# An antibody Fv against a putative integron gene cassette protein

The starting design is an antibody Fv that sits across a strand and a neighbouring helix-and-loop region of its target, a putative integron gene cassette protein from bacteria.

Target sequence: MTKLTTRDSNGHDVRIGDSIRVLSLDMDAFDFLQENERNDIESMIDEVFEVEDTYKSGTAKITKSLNRGRGRSETHTITLLPMQFQLVQSTLAGV

Starting design: VH: QVQLEQSGAEVKKPGSSVKVSCKASGPTSDRYIDSWVRQAPGQGLEWMGRIIPIAGLTNYAQKFQGRVTFTADKSTATSYMELRSLKSEDTAVYYCARKEAESSSTPYDVWGLGTTVTVSS VL: DIVMTQSPLSLPVIPGEPASISCRSSQSLVNSNGNTLLDWYLQKPGQSPQLLIYLASNRFSGVPDRFSGSGSGTDFTLTISRVEAEDVGVYYCLQSLNSSSQTFGGGTKLEIK

All structures and effects described here are model-based predictions, with no experimental test behind them. Binder residues carry HC or LC for heavy or light chain, and unprefixed residues belong to the target. Numbering runs sequentially along each chain, not by an antibody scheme.

CDR-H2 lies along the target strand, where HC G56 and HC T58 form backbone hydrogen bonds with T79 and T77. HC I52, HC A55, HC L57 and HC A101 cover a hydrophobic patch made of F30, F32 and I41. Around it, HC R31 and HC R50 form salt bridges with D31 and E37, while the light chain hydrogen-bonds to Q34, E37 and E74.

## Around target E37 and H76

The first step is LC S99K, which, compared with the starting design, is predicted to reduce affinity sharply. The serine in CDR-L3 hydrogen-bonds to E37, whereas the lysine variant cannot be placed reliably on the target. A positive charge near glutamate sounds attractive, but HC R50 already pairs with E37, and lysine may be too long for the space. The starting sequence remains the working design.

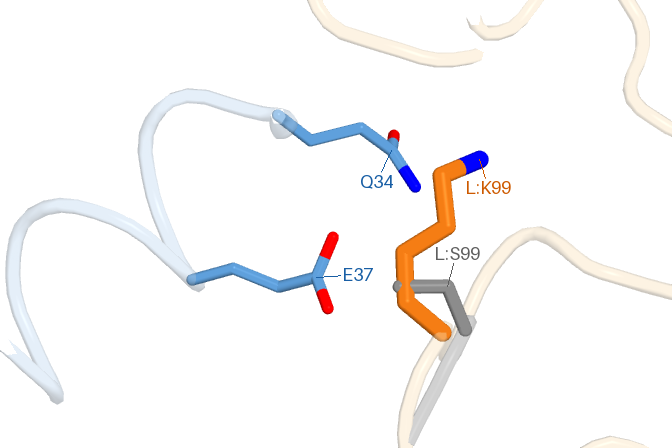
LC S99K laid onto the earlier pose near target Q34 and E37, with the old side chain gray, the new one orange and target residues blue. Here and below, any dashes link polar atoms that lie close in one sampled model; the description keeps to bonds found in a majority of the models.

In the variant combining HC T58W, HC N59D and LC S101A, predicted recognition of the target is much poorer. HC T58 pairs with the T77 backbone, HC N59 hydrogen-bonds to T75 and H76, and LC S101 has no stable contact. No dependable binding mode survives the changes. A bulky indole or a new negative charge beside the strand could be responsible, and all three mutations are dropped.

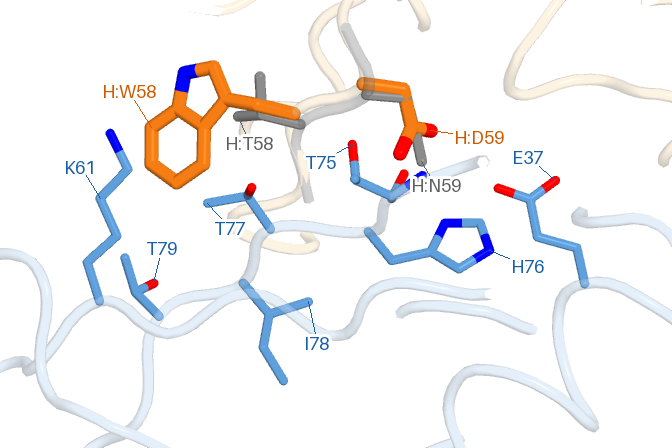
HC T58W and HC N59D beside target E37, K61 and T75 through T79.

HC L57S makes modelled binding far weaker. The leucine touches F30, I41 and H76, spanning the helical region and the strand, and with serine the Fv's position becomes uncertain. A small polar group probably leaves this nonpolar surface poorly covered. Leucine stays.

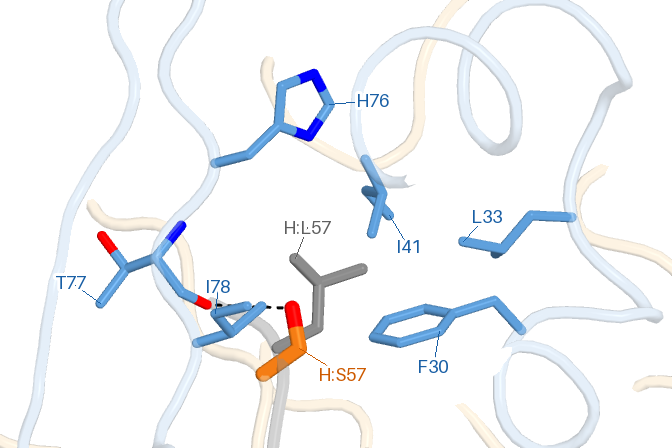
HC L57S among target F30, L33, I41, H76 and I78.

## CDR-H2 along the target strand

Computed against the working design, HC A55M with HC A101Y is negative for binding. The methionine keeps alanine's contact with F30, loses A29 and adds backbone hydrogen bonding to T79, while the tyrosine still meets F32. Elsewhere, the HC S104 bond to F32 and the LC L97 bond to Q34 disappear, E74 switches from LC N98 to LC S100, and LC S99 adds a backbone bond to E37. The larger side chains may nudge the loops out of place, and neither is kept.

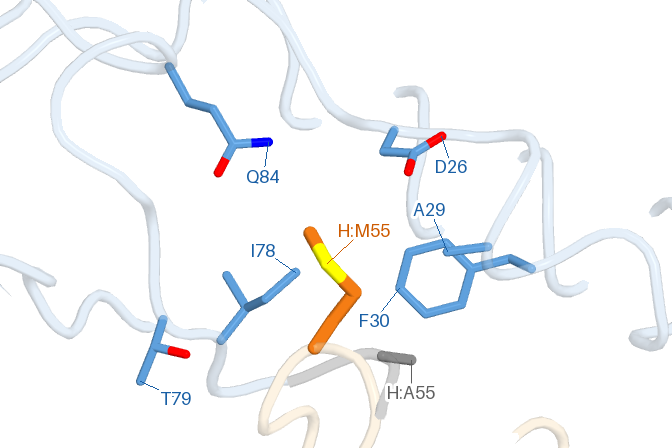
HC A55M near target A29, F30, I78 and T79.

Here HC A55E, HC T58N and LC S96L together lower predicted binding steeply. The glutamate rests against A29 and F30 as alanine does, the asparagine keeps the T77 backbone bond and adds packing there, and LC position 96 still only grazes Q34. HC L57 loses contact with H76. Such modest changes hardly explain the drop, though a carboxylate against nonpolar residues could be costly. The set is discarded.

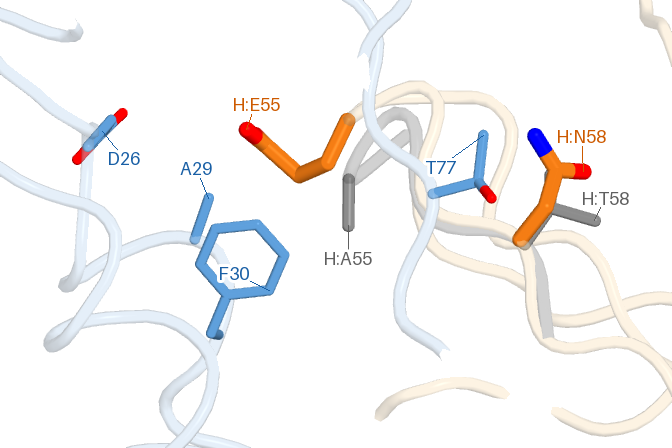
HC A55E and HC T58N with target D26, A29, F30 and T77.

For HC T58S, the expectation is that binding strengthens. Serine retains the backbone bond to T77, and HC I33 now reaches F32. Because strand pairing uses the main chain, threonine's methyl group may be dispensable, and removing it may let the Fv settle more comfortably. HC S58 joins the working design.

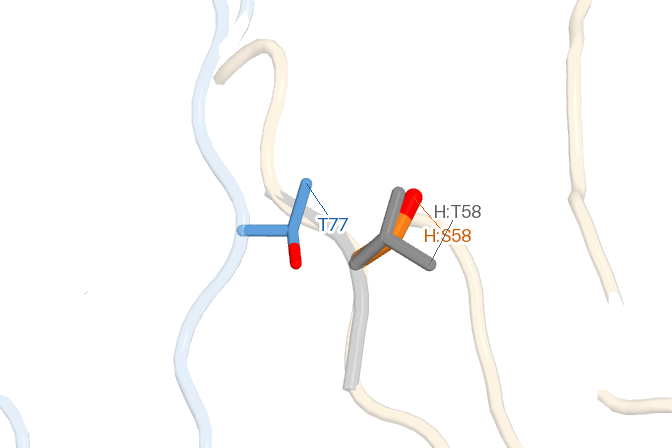
HC T58S opposite target T77.

The combination of HC R31D, HC S58N and LC S99T is predicted to reduce affinity greatly relative to this new working design. The charge reversal removes the salt bridge with D31, and HC A55 loses A29. The asparagine keeps the backbone bond and presses against T77, while the threonine still bonds to E37. The missing salt bridge is a natural suspect, but this step cannot separate the mutations, and none carries forward.

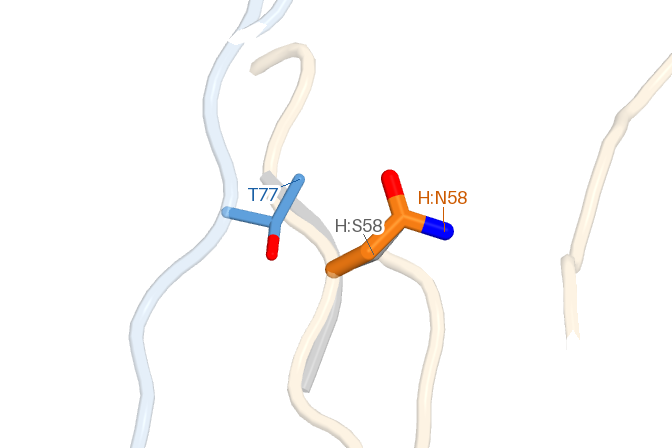
HC S58N opposite target T77.

## Target F32, T79 and the surface between them

In the HC A101G plus HC S103L variant, modelled recognition is far poorer. In the working design these CDR-H3 residues face F32, the alanine in direct contact and the serine at its fringe. The variant has no convincing placement. Glycine removes a methyl group and may loosen the loop, while leucine may crowd it, so the cause remains open. Both are set aside.

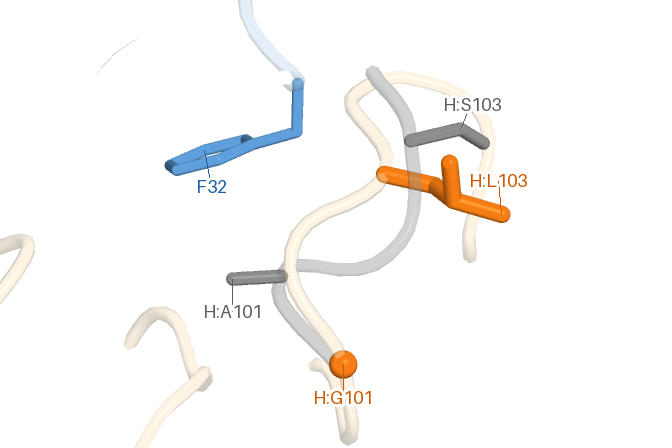
HC A101G and HC S103L laid onto the earlier pose beside target F32.

HC G56L makes predicted binding stronger. The backbone bond to T79 persists, and the new side chain lies against that same threonine. HC I52 extends to F30 and L33, and HC S104 also reaches L33. In exchange, HC A55 loses A29, HC L57 loses H76 and HC Q62 loses R72. The added nonpolar packing seems to outweigh those losses, and HC L56 is adopted.

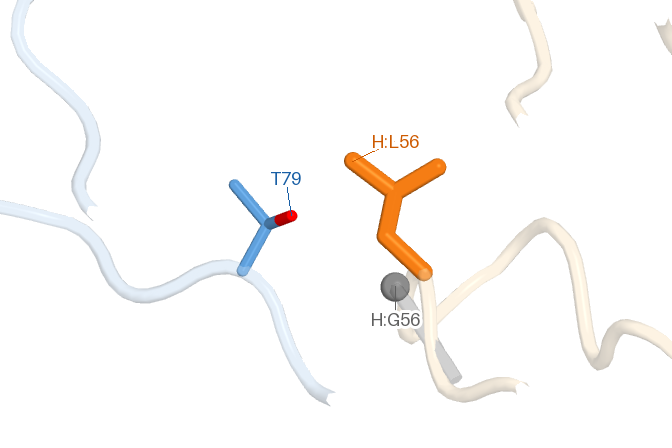
HC G56L next to target T79.

Computed against the working design, the trio HC I33P, HC I52L and LC N33L is strongly negative for binding. Both isoleucines contact F32, HC I52 also covers F30 and L33, and LC N33 just brushes Q34. No trustworthy complex emerges for the variant. Proline could distort the backbone under the hydrophobic patch, though the other changes may contribute. The working design is unchanged.

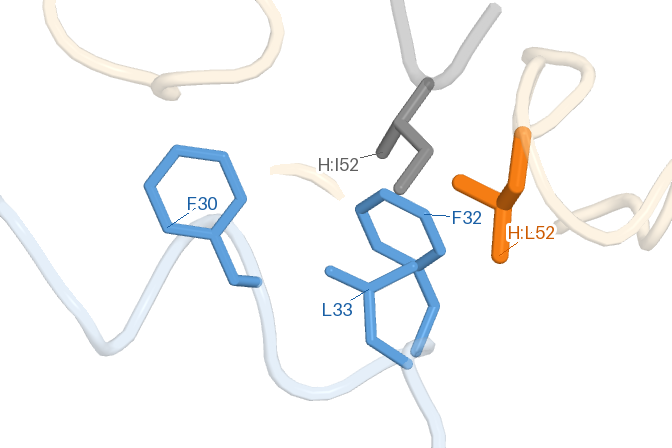
HC I52L facing target F30, F32 and L33.

Here HC S58Y lowers modelled binding. Tyrosine preserves the backbone bond to T77 and adds packing against T77 and T79, but HC I52 loses F30. Extra bulk on the strand may come at the expense of the fit at the hydrophobic patch, a reminder that new contacts do not guarantee a better interface. Serine is retained.

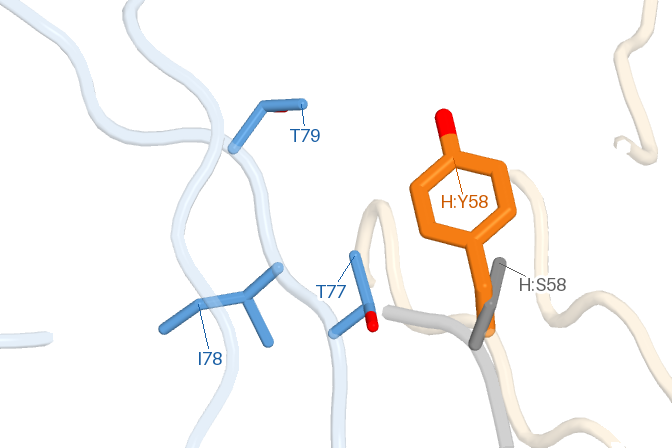
HC S58Y alongside target T77, I78 and T79.

## Where CDR-H2 meets CDR-L3

Together, HC L57I and LC S99T are expected to weaken binding considerably. Isoleucine touches F30, I41 and I78 just as leucine does. Threonine keeps a hydrogen bond to E37 and packs against it, but lacks the backbone bond that serine now makes, and HC I52 again loses F30. Both new residues branch close to the backbone, which might strain a snug fit, although the contacts say little about why the loss is so large. Neither is kept.

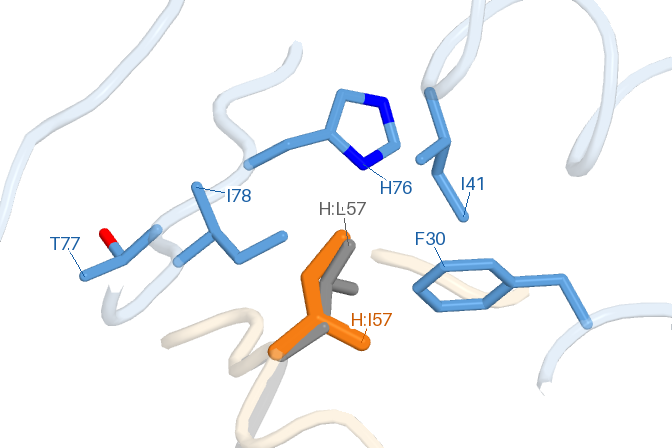
HC L57I among target F30, I41, H76 and I78.

HC L57Y, LC L37F and LC S100P, compared with the working design, are predicted to enhance affinity. Tyrosine keeps leucine's contacts with F30, I41 and I78, adds packing on H76, and hydrogen-bonds to E37 and H76. Proline rests on E74 and H76, where serine only skims E74, and LC position 37 stays at the edge of Q34. HC Q62 regains R72, while HC N59 loses its bond to H76. A ring with a polar tip plausibly suits this partly nonpolar site, but the gain belongs to the set, and all three carry forward.

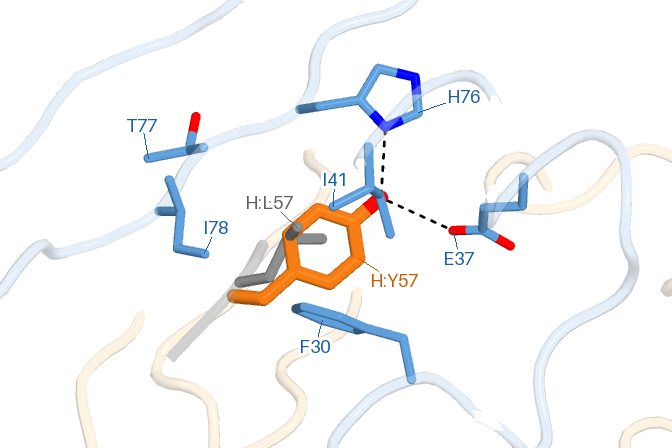
HC L57Y with target F30, E37, I41, H76 and I78.

In the variant carrying HC I33V and LC N98D, computed recognition is better. Valine maintains the contact with F32. LC N98 has no lasting partner by this stage, whereas aspartate forms a salt bridge with R72, and HC R31 gains a hydrogen bond to the D28 backbone. The new charge pair is an appealing explanation, though the smaller valine may also help. Both enter the working design.

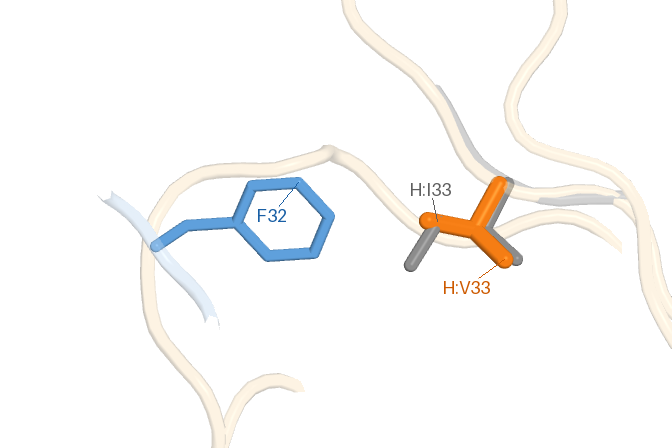
HC I33V beside target F32.

## Target F30 to Q34 and the neighbouring strand

Combining HC I52L, HC I54T and LC F37W makes predicted binding weaker. Leucine covers the same F30, F32 and L33, threonine gives up a marginal contact with A29, and tryptophan lies against Q34, as phenylalanine now does. LC L97 loses its backbone bond to Q34, while HC N59 recovers its bond to H76. Altered shape at the patch or crowding near Q34 could be the cost, and the mutations are dropped.

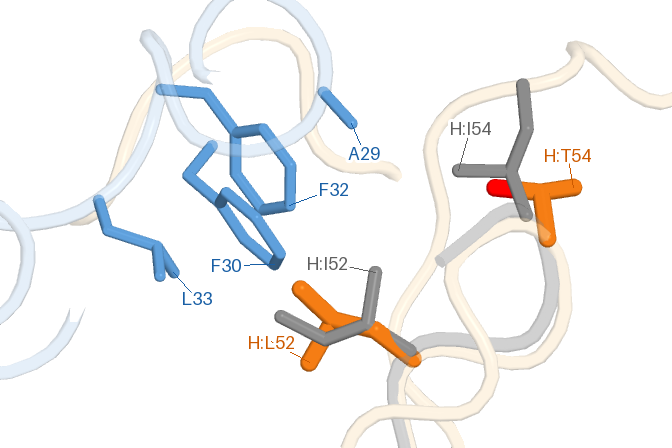
HC I52L and HC I54T near target A29, F30, F32 and L33.

The computed outcome for HC N59D, HC S104T and LC S101I is negative for binding. Aspartate trades the bond to the T75 backbone for one to H76 and brings a negative charge close to E37. Threonine reproduces serine's contacts with F32, L33 and Q34, isoleucine comes just within reach of R72, and LC S99 gains a bond to Q34. Repulsion from E37 is a likely contributor, although it is not tested alone. The working design stands.

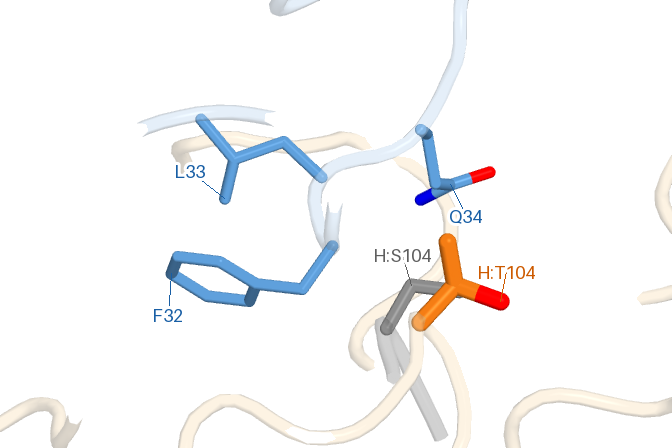
HC S104T against target F32, L33 and Q34.

Here LC L97I keeps predicted binding about steady. Either residue hydrogen-bonds to Q34 through its backbone, so exchanging these similar side chains probably matters little. Leucine remains.

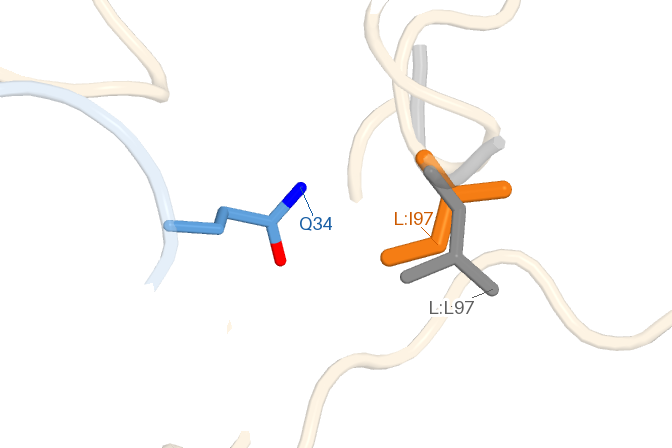
LC L97I beside target Q34.

With HC N59Y, HC E102I and LC L97T, the expectation is that binding weakens severely. Tyrosine replaces the bond to the T75 backbone with packing on E74 and H76, and LC P100 loses E74. HC position 102 remains peripheral to F32. The threonine loses the backbone bond to Q34, which LC S96 picks up, and HC Y57 regains a bond to E37 that had lapsed. The new ring may intrude on CDR-L3, but its effect is not isolated. None of these mutations is kept.

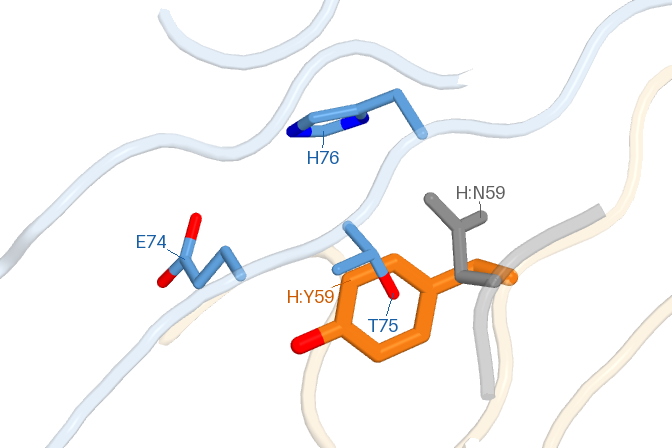
HC N59Y near target E74, T75 and H76.

## The interface as a whole

The best design carries HC I33V, HC G56L, HC L57Y, HC T58S, LC L37F, LC N98D and LC S100P. It is predicted to bind far better than the starting design, with a confidently modelled interface.

Final design: VH: QVQLEQSGAEVKKPGSSVKVSCKASGPTSDRYVDSWVRQAPGQGLEWMGRIIPIALYSNYAQKFQGRVTFTADKSTATSYMELRSLKSEDTAVYYCARKEAESSSTPYDVWGLGTTVTVSS VL: DIVMTQSPLSLPVIPGEPASISCRSSQSLVNSNGNTFLDWYLQKPGQSPQLLIYLASNRFSGVPDRFSGSGSGTDFTLTISRVEAEDVGVYYCLQSLDSPSQTFGGGTKLEIK

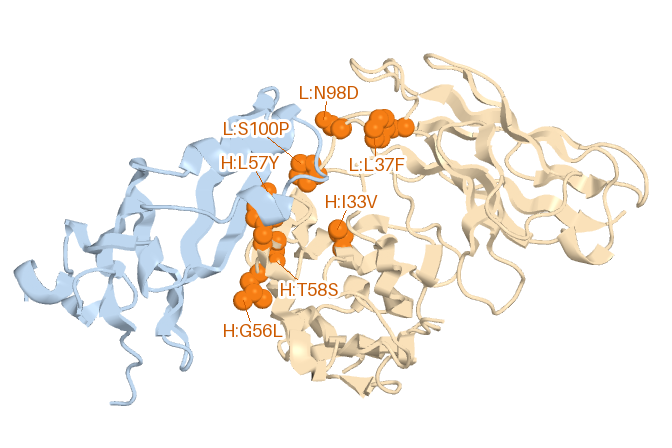
The whole final complex, with the target pale blue, the binder pale orange and side chains that differ from the start as orange spheres.

The predictions favor a binder that pairs its CDR-H2 backbone with T77 and T79 while covering the hydrophobic surface of F30, F32, L33, I41 and I78. Single mutations give the clearest guidance: leucine over glycine at HC 56, a substantial side chain at HC 57, and a small serine at HC 58. Tyrosine at HC 57 does well as part of a combination. HC V33, HC I52, HC A55 and HC A101 complete the nonpolar cover.

Around that core, the models favor complementary charges, with HC R31 facing D31, HC R50 facing E37, and LC D98 and LC D1 facing R72. Short, neutral hydrogen-bonding residues appear to suit HC 59 and LC 99, while LC F37 and LC P100 pack against Q34 and E74.

The predictions argue directly against serine at HC 57, tyrosine at HC 58 and lysine at LC 99. With less certainty, because those mutations come in groups, they also disfavor acidic residues at HC 31, HC 55 and HC 59, and even the conservative-looking swaps to leucine at HC 52 and threonine at LC 99.